Scientist: The target is a nucleoside triphosphate pyrophosphatase from Campylobacterales, possibly a single domain of it, and the binder is a nanobody.

Target sequence: MIRLGSNSPTRAQILKSFNIDFIQNGGNFDEDSIKTTNPKEFCFLATKGKFEELYSKYTVEDMPLLVADSVVTCEGKLLRKAKDFNDAKYMLELQSGNKTSVISCMIFKSKELELIDISITTYEFMEFDKKDIENYIKSGECFGKAGAIMVEGFCKPYIKNVIGLESTAMGLSIEKLIPFLKI

Starting nanobody: QVQLQESGGGLVQPGGSLRLSCAASGFDISGYNMYWVRQAPEKGLEWVSTIDDEEGEAYYKDSVKGRFTVSRDNAKNTLYLQMNSLKPEDAAQYYCAKNGGMFGSFSDLLDSRGQGTQVTVSS

Predicted complex (target, then binder):
Amino acid sequence: MIRLGSNSPTRAQILKSFNIDFIQNGGNFDEDSIKTTNPKEFCFLATKGKFEELYSKYTVEDMPLLVADSVVTCEGKLLRKAKDFNDAKYMLELQSGNKTSVISCMIFKSKELELIDISITTYEFMEFDKKDIENYIKSGECFGKAGAIMVEGFCKPYIKNVIGLESTAMGLSIEKLIPFLKI
Amino acid sequence: QVQLQESGGGLVQPGGSLRLSCAASGFDISGYNMYWVRQAPEKGLEWVSTIDDEEGEAYYKDSVKGRFTVSRDNAKNTLYLQMNSLKPEDAAQYYCAKNGGMFGSFSDLLDSRGQGTQVTVSS
């Protein structure tokens, strides 16, 4: 059984789909305290911050601790949640005909070992139709999502190529953790 | 099984207020982006508001901004829409919906939409 230090239902669903028993205990680490805009550095520092908070609260003697963070990047820019229509439009136009990467970092700590992993899945997009961008933003579905993208929705017909694990893009590179779990 | 149930609609005069509720079962709303959409007769679905899954940041269609407030009570697993200064153009069937972020079964998320609640604004 793993302590998942994340309130993400997507990460929980990943663990469920791999038949890994877990409980969820997300923390309150303030990602706005992170000063870098470098996507890989941000992702690592967010994961480390979450880990340090929760490791101070929970022993790993009987239950391993797993924390994770994910970011979206395009053209070297860190793409957080869009603030409004114009910000969403900017993000979608940047990614149109371009490559977008999801970076996921995880830290797993047990009594016996510590694993730190950073993994990347990259989507290569066709150019987005401008009217389709407008309709997507008006639908409101772009809000609350890093990079304003929805891979299983708006973006799906525009995906030209994908390199990396789907689980990494979903927020947890679980295939890389499995060899270190007890059978 | 995932279910959403909207309530709190009714008849109100222009300038009046209503508070809509969306009771969720089968999942925790705290982990999802939650949406209010509406449909007037002979019109398509129109997005009204979103509240995000983490910090509870709210987003609004321009025509309702300043008049409507989306919120949630995670302990009651219930989403709310406070509608003030109601106008005749706000009359519609209102639905709540959830979205699992970038991934998740999109068809399941759309299928979790409730029956809706009617808002009528009489002149």

What is the site like?

Colleague: It is largely loops, with parts of helices and strands. The target offers charged residues such as Lys81, Glu141 and Lys145, and hydrophobic ones such as Phe143, Ile149 and Val151. Numbering runs sequentially along each chain, without an antibody scheme. All the structures and binding effects here are computed, with no experimental test.

Scientist: Would you expect Y32W to help the nanobody engage the target?

Colleague: Yes, it is predicted to help, and it becomes the template, the design that further changes build on. Both tyrosine and tryptophan at this CDR1 position rest against target Pro9, but the larger ring may cover it better. Elsewhere, the backbone of binder Gly100 gains a hydrogen bond to target Lys145, while binder Glu54 loses its salt bridge to target Lys81.

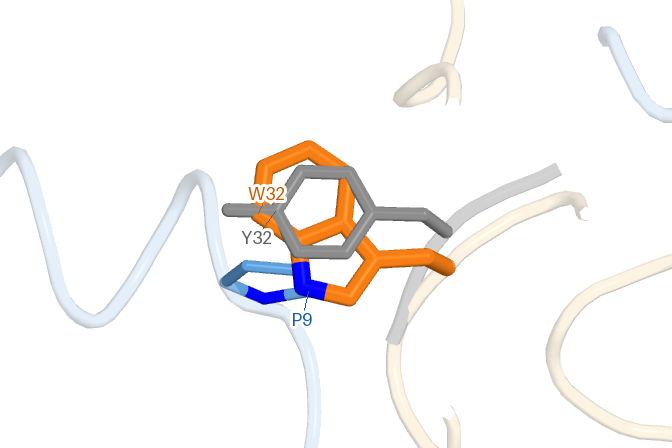
Y32W beside target Pro9, with the old side chain gray, the new one orange and the target blue. Only one of the repeated predictions is pictured each time, with dashes for its possible hydrogen bonds; some don't hold up in repeat predictions, and the text doesn't count them.

Scientist: Does T50H reduce affinity?

Colleague: Yes, predicted affinity falls sharply, so the template stands. Binder Thr50 in CDR2 only grazes target Gly140 and Phe143. Histidine may be too bulky there, but the variant has no reliable modeled placement, so that is a guess.

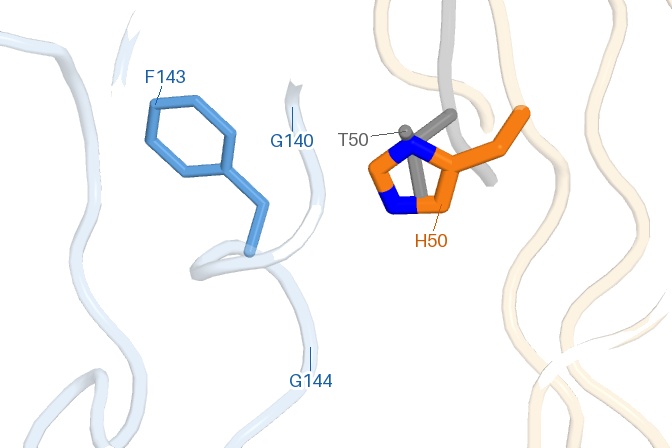
T50H with target Gly140, Phe143 and Gly144.

Scientist: What does M102K do to binding strength?

Colleague: Predicted binding is much weaker, so methionine stays. Binder Met102 in CDR3 nestles against target Val102, Ile149 and Val151, with a backbone-to-backbone hydrogen bond to Val151. Lysine merely brushes target Gly153, the nanobody shifts, and its Tyr35, Gly100 and Phe103 lose contacts. The hydrophobic patch probably cannot accommodate a charge.

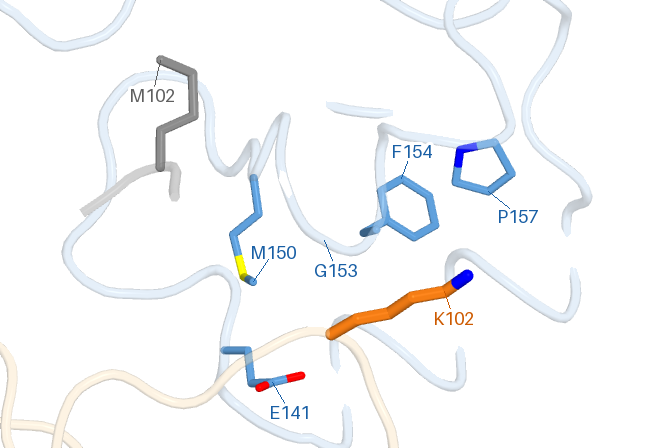
M102K, with the old binder overlaid on the new pose, near target Glu141, Met150, Gly153, Phe154 and Pro157.

Scientist: Would the F106P variant outcompete the template?

Colleague: Yes, the predictions suggest so, and it becomes the template. Binder Phe106 in CDR3 lies against target Glu141, whereas proline meets target Met150 and Gly153. Binder Met102 also reaches target Val72. The compact, rigid residue may help the loop settle onto a less polar surface.

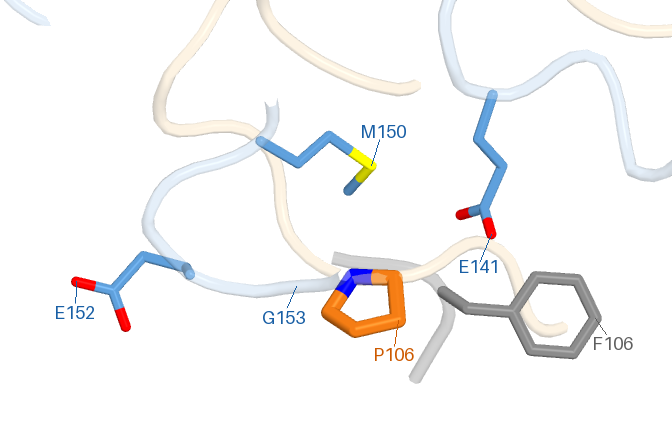
F106P with target Glu141, Met150, Glu152 and Gly153.

Scientist: Is G100W harmful or helpful to the complex?

Colleague: Harmful, as modeled, so glycine stays. Tryptophan at this CDR3 position reaches target Pro9, Thr10 and Gln13, but the backbone hydrogen bond to target Lys145 disappears, and binder Glu55 approaches the similarly charged target Asp30. Those costs may outweigh the added packing.

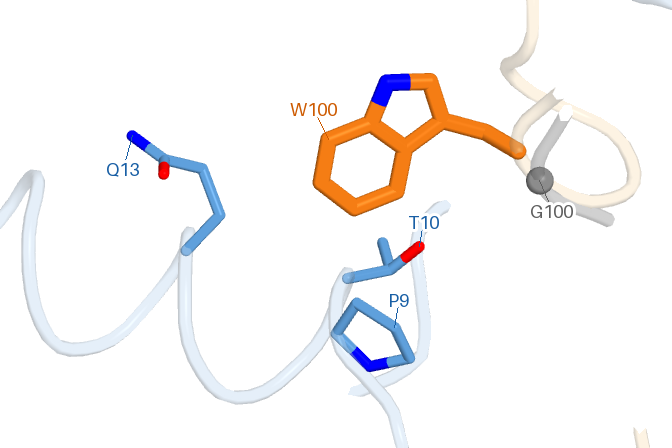
G100W with target Pro9, Thr10 and Gln13.

Scientist: Would you expect P106W to improve engagement?

Colleague: No, it is expected to hinder it badly, so proline remains. Tryptophan leaves target Met150 and Gly153 for Glu141, where phenylalanine also sits. Binder Tyr59 gains contact with target Gly144 but loses a hydrogen bond to the backbone of target Ala82. Both aromatics trail proline, suggesting that this position prefers compactness or a constrained backbone.

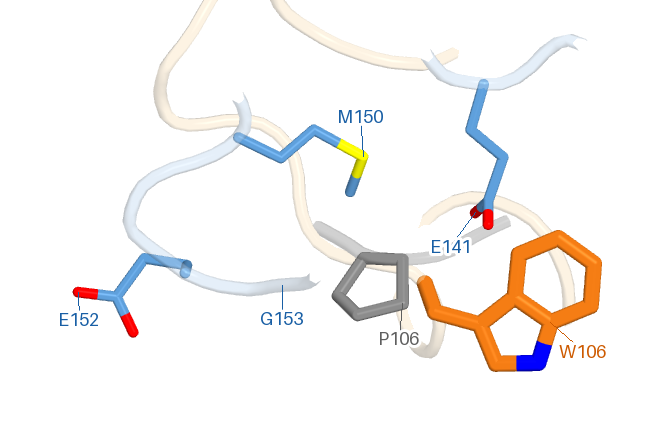
P106W with target Glu141, Met150, Glu152 and Gly153.

Scientist: Does D53N lower affinity?

Colleague: Yes, computed affinity decreases, and the change is dropped. Binder Asp53 in CDR2 forms a salt bridge with target Lys81. Asparagine, similar in size but neutral, offers only a hydrogen bond, so the charge seems to matter.

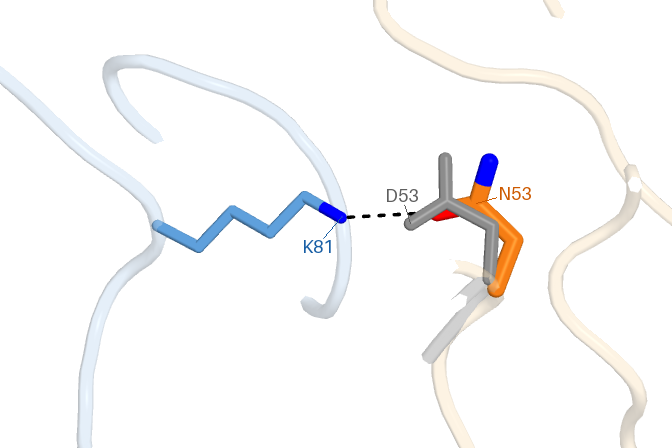
D53N beside target Lys81.

Scientist: What is the impact of D53E?

Colleague: Predicted binding strength is about the same, and the template keeps aspartate. Glutamate preserves the salt bridge to target Lys81. Taken with the asparagine variant, this suggests that charge counts for more than length here.

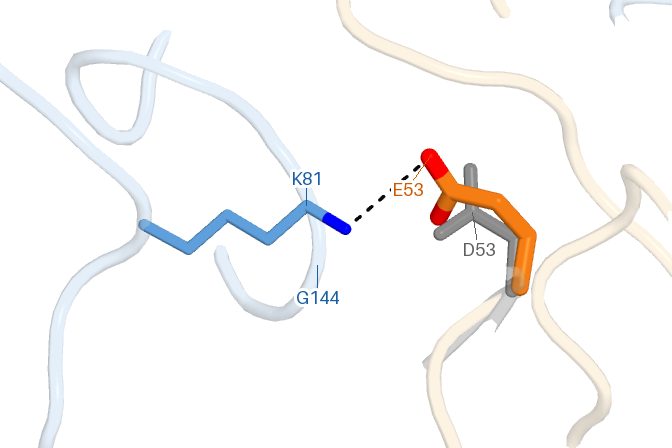
D53E with target Lys81 and Gly144.

Scientist: Would M102K, now alongside binder Pro106, outcompete the template?

Colleague: No, it is predicted to lose heavily, and methionine stays again. Packing against target Val72, Val102, Ile149 and Val151 vanishes along with the backbone hydrogen bond, leaving a glancing contact with target Lys145. Binder Tyr59 and Phe103 also lose their holds on target Ala82 and Val151, respectively. Proline nearby apparently makes lysine no more acceptable.

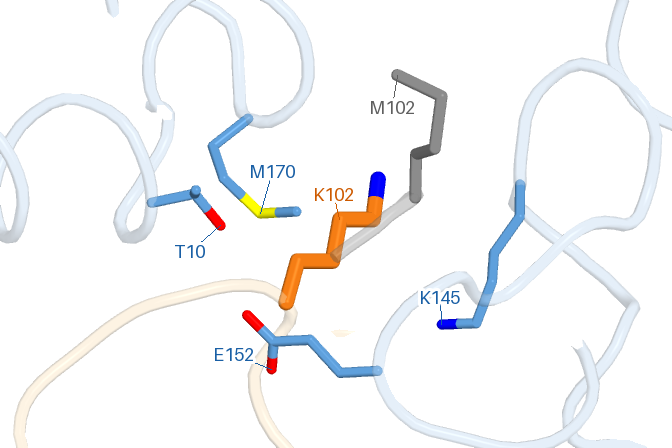
M102K, with the old binder overlaid on the new pose, near target Thr10, Lys145, Glu152 and Met170.

Scientist: Does S107R harm or help the complex?

Colleague: It helps in the predictions, and joins the template. Neither residue at this CDR3 position touches the target consistently. Binder Glu55 moves near the negative target Asp30, and binder Tyr35 loses its hydrogen bond to target Lys145, so the contacts do not explain the gain.

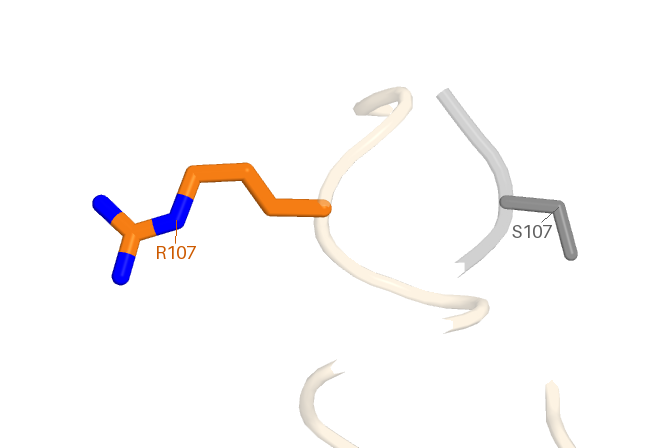
S107R, with the old binder overlaid on the new pose and no target residue near enough to draw.

Scientist: Would you expect S30I to aid engagement?

Colleague: Yes, modeled binding improves, and the change is carried forward. Binder Ser30 in CDR1 has no lasting contact, while isoleucine leans against target Asn7. The hydrogen bond from binder Tyr35 to target Lys145 also returns. The larger side chain plausibly extends the interface.

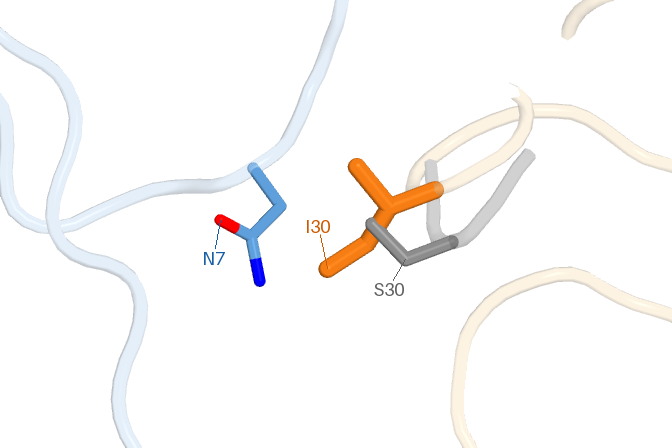
S30I beside target Asn7.

Scientist: Does F103P reduce affinity?

Colleague: No, predicted affinity seems steady, and the template is unchanged. Binder Phe103 in CDR3 covers target Val151, Glu166, Ala169 and Met170. Proline instead meets target Val72, Val102 and Ile149, and hydrogen-bonds backbone to backbone with Val151. Binder Met102 moves from target Val102 and Ile149 to Thr10, Arg11 and Met170, and binder Tyr35 loses its bond to target Lys145. The neighbors seem to trade roles, keeping the hydrophobic surface covered.

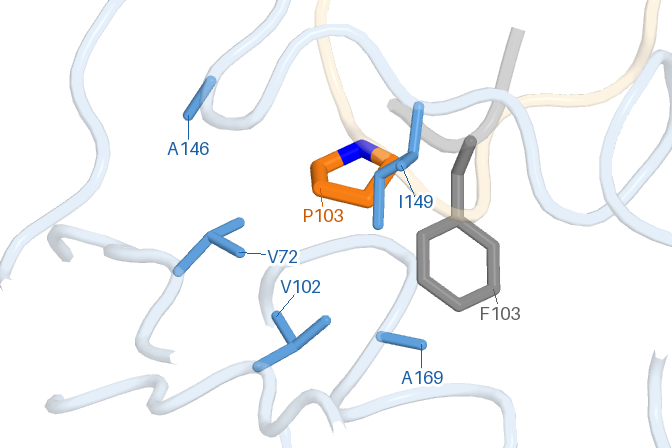
F103P, with the old binder overlaid on the new pose, near target Val72, Val102, Ala146, Ile149 and Ala169.

Scientist: How does N33R affect binding strength?

Colleague: The prediction is a large decrease, so asparagine stays. Both residues at this CDR1 position touch target Gly144 and hydrogen-bond to its backbone, but arginine brings a positive charge near target Lys81. Repulsion is a likely cause. Binder Tyr35 also loses its bond to target Lys145, though binder Phe103 gains contact with target Glu152.

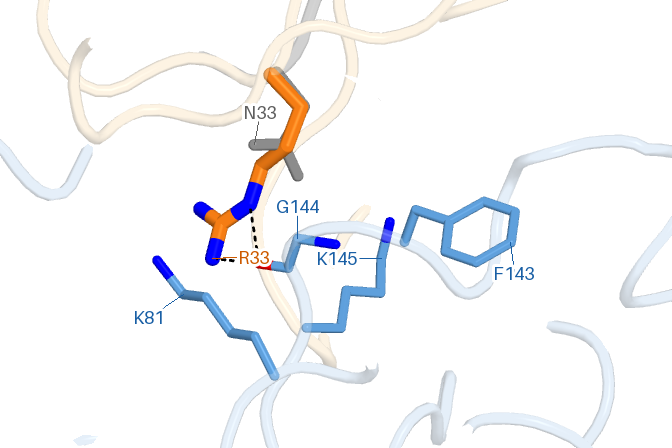
N33R with target Lys81, Phe143, Gly144 and Lys145.

Scientist: Would the Y59N variant outcompete the template?

Colleague: Plausibly not; they are predicted to be evenly matched, and tyrosine stays. Asparagine at this CDR2 position loses the hydrogen bond to the backbone of target Ala82 but still rests on target Phe143, now joined by binder Thr50. The bond may be dispensable, or the added packing may compensate.

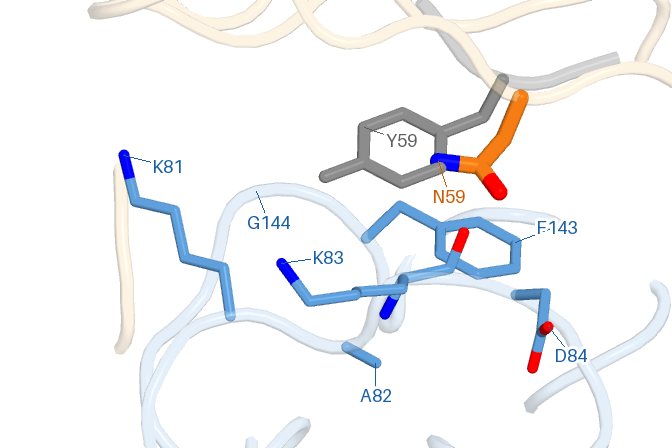
Y59N with target Lys81, Ala82, Lys83, Asp84, Phe143 and Gly144.

Scientist: Is G104K harmful or helpful?

Colleague: Very harmful, as computed, so glycine remains. Binder Gly104 in CDR3 skims target Met150 and Glu152, while lysine skims only Met150. Binder Glu54 loses a salt bridge that the template makes with target Lys81, and binder Pro106 parts from target Glu152. Binder Tyr59 and Phe103 gain contact with target Lys83 and Glu152, respectively. The local contacts explain little; perhaps the loop needs glycine's small size or flexibility.

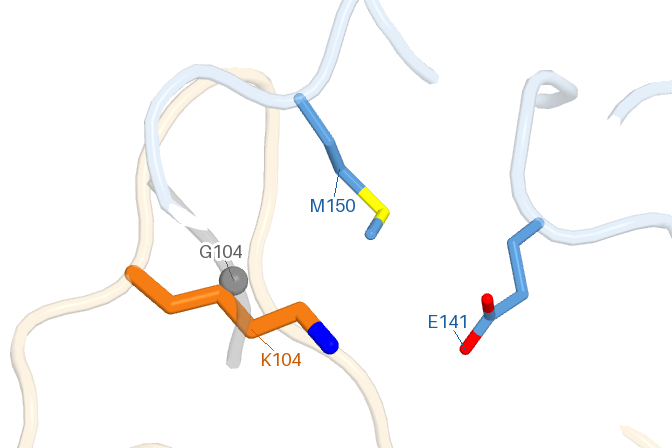
G104K with target Glu141 and Met150.

Scientist: Which design comes out best overall?

Colleague: S30I+Y32W+F106P+S107R. It is predicted to bind far better than the starting nanobody, with a confidently modeled interface.

Final sequence: QVQLQESGGGLVQPGGSLRLSCAASGFDIIGWNMYWVRQAPEKGLEWVSTIDDEEGEAYYKDSVKGRFTVSRDNAKNTLYLQMNSLKPEDAAQYYCAKNGGMFGSPRDLLDSRGQGTQVTVSS

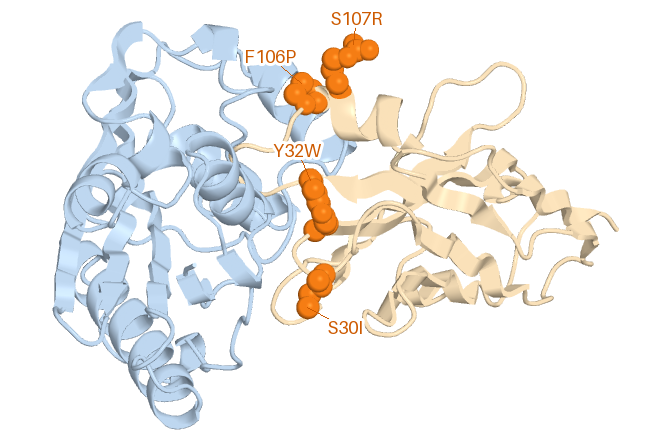
The final complex, with the target pale blue, the binder pale orange and the side chains of S30I+Y32W+F106P+S107R as orange spheres.

Scientist: So what does this target want from a binder?

Colleague: The predictions favor nonpolar residues at binder positions 102 and 103, covering the patch around target Ile149, Val151 and Met170, with a backbone hydrogen bond to Val151. In the same binder loop they favor Gly100, Gly104 and Pro106, plus Arg107 for unclear reasons. Binder position 53 does best with an acid facing target Lys81, and binder Ile30 and Trp32 add packing against target Asn7 and Pro9. Binder Tyr35, Trp47 and Asp52 also sit in the interface, though no variant tests them.

The predictions argue against lysine at binder position 102, positive charge beside target Lys81, aromatics at binder position 106, and bulky replacements at binder positions 50, 100 and 104.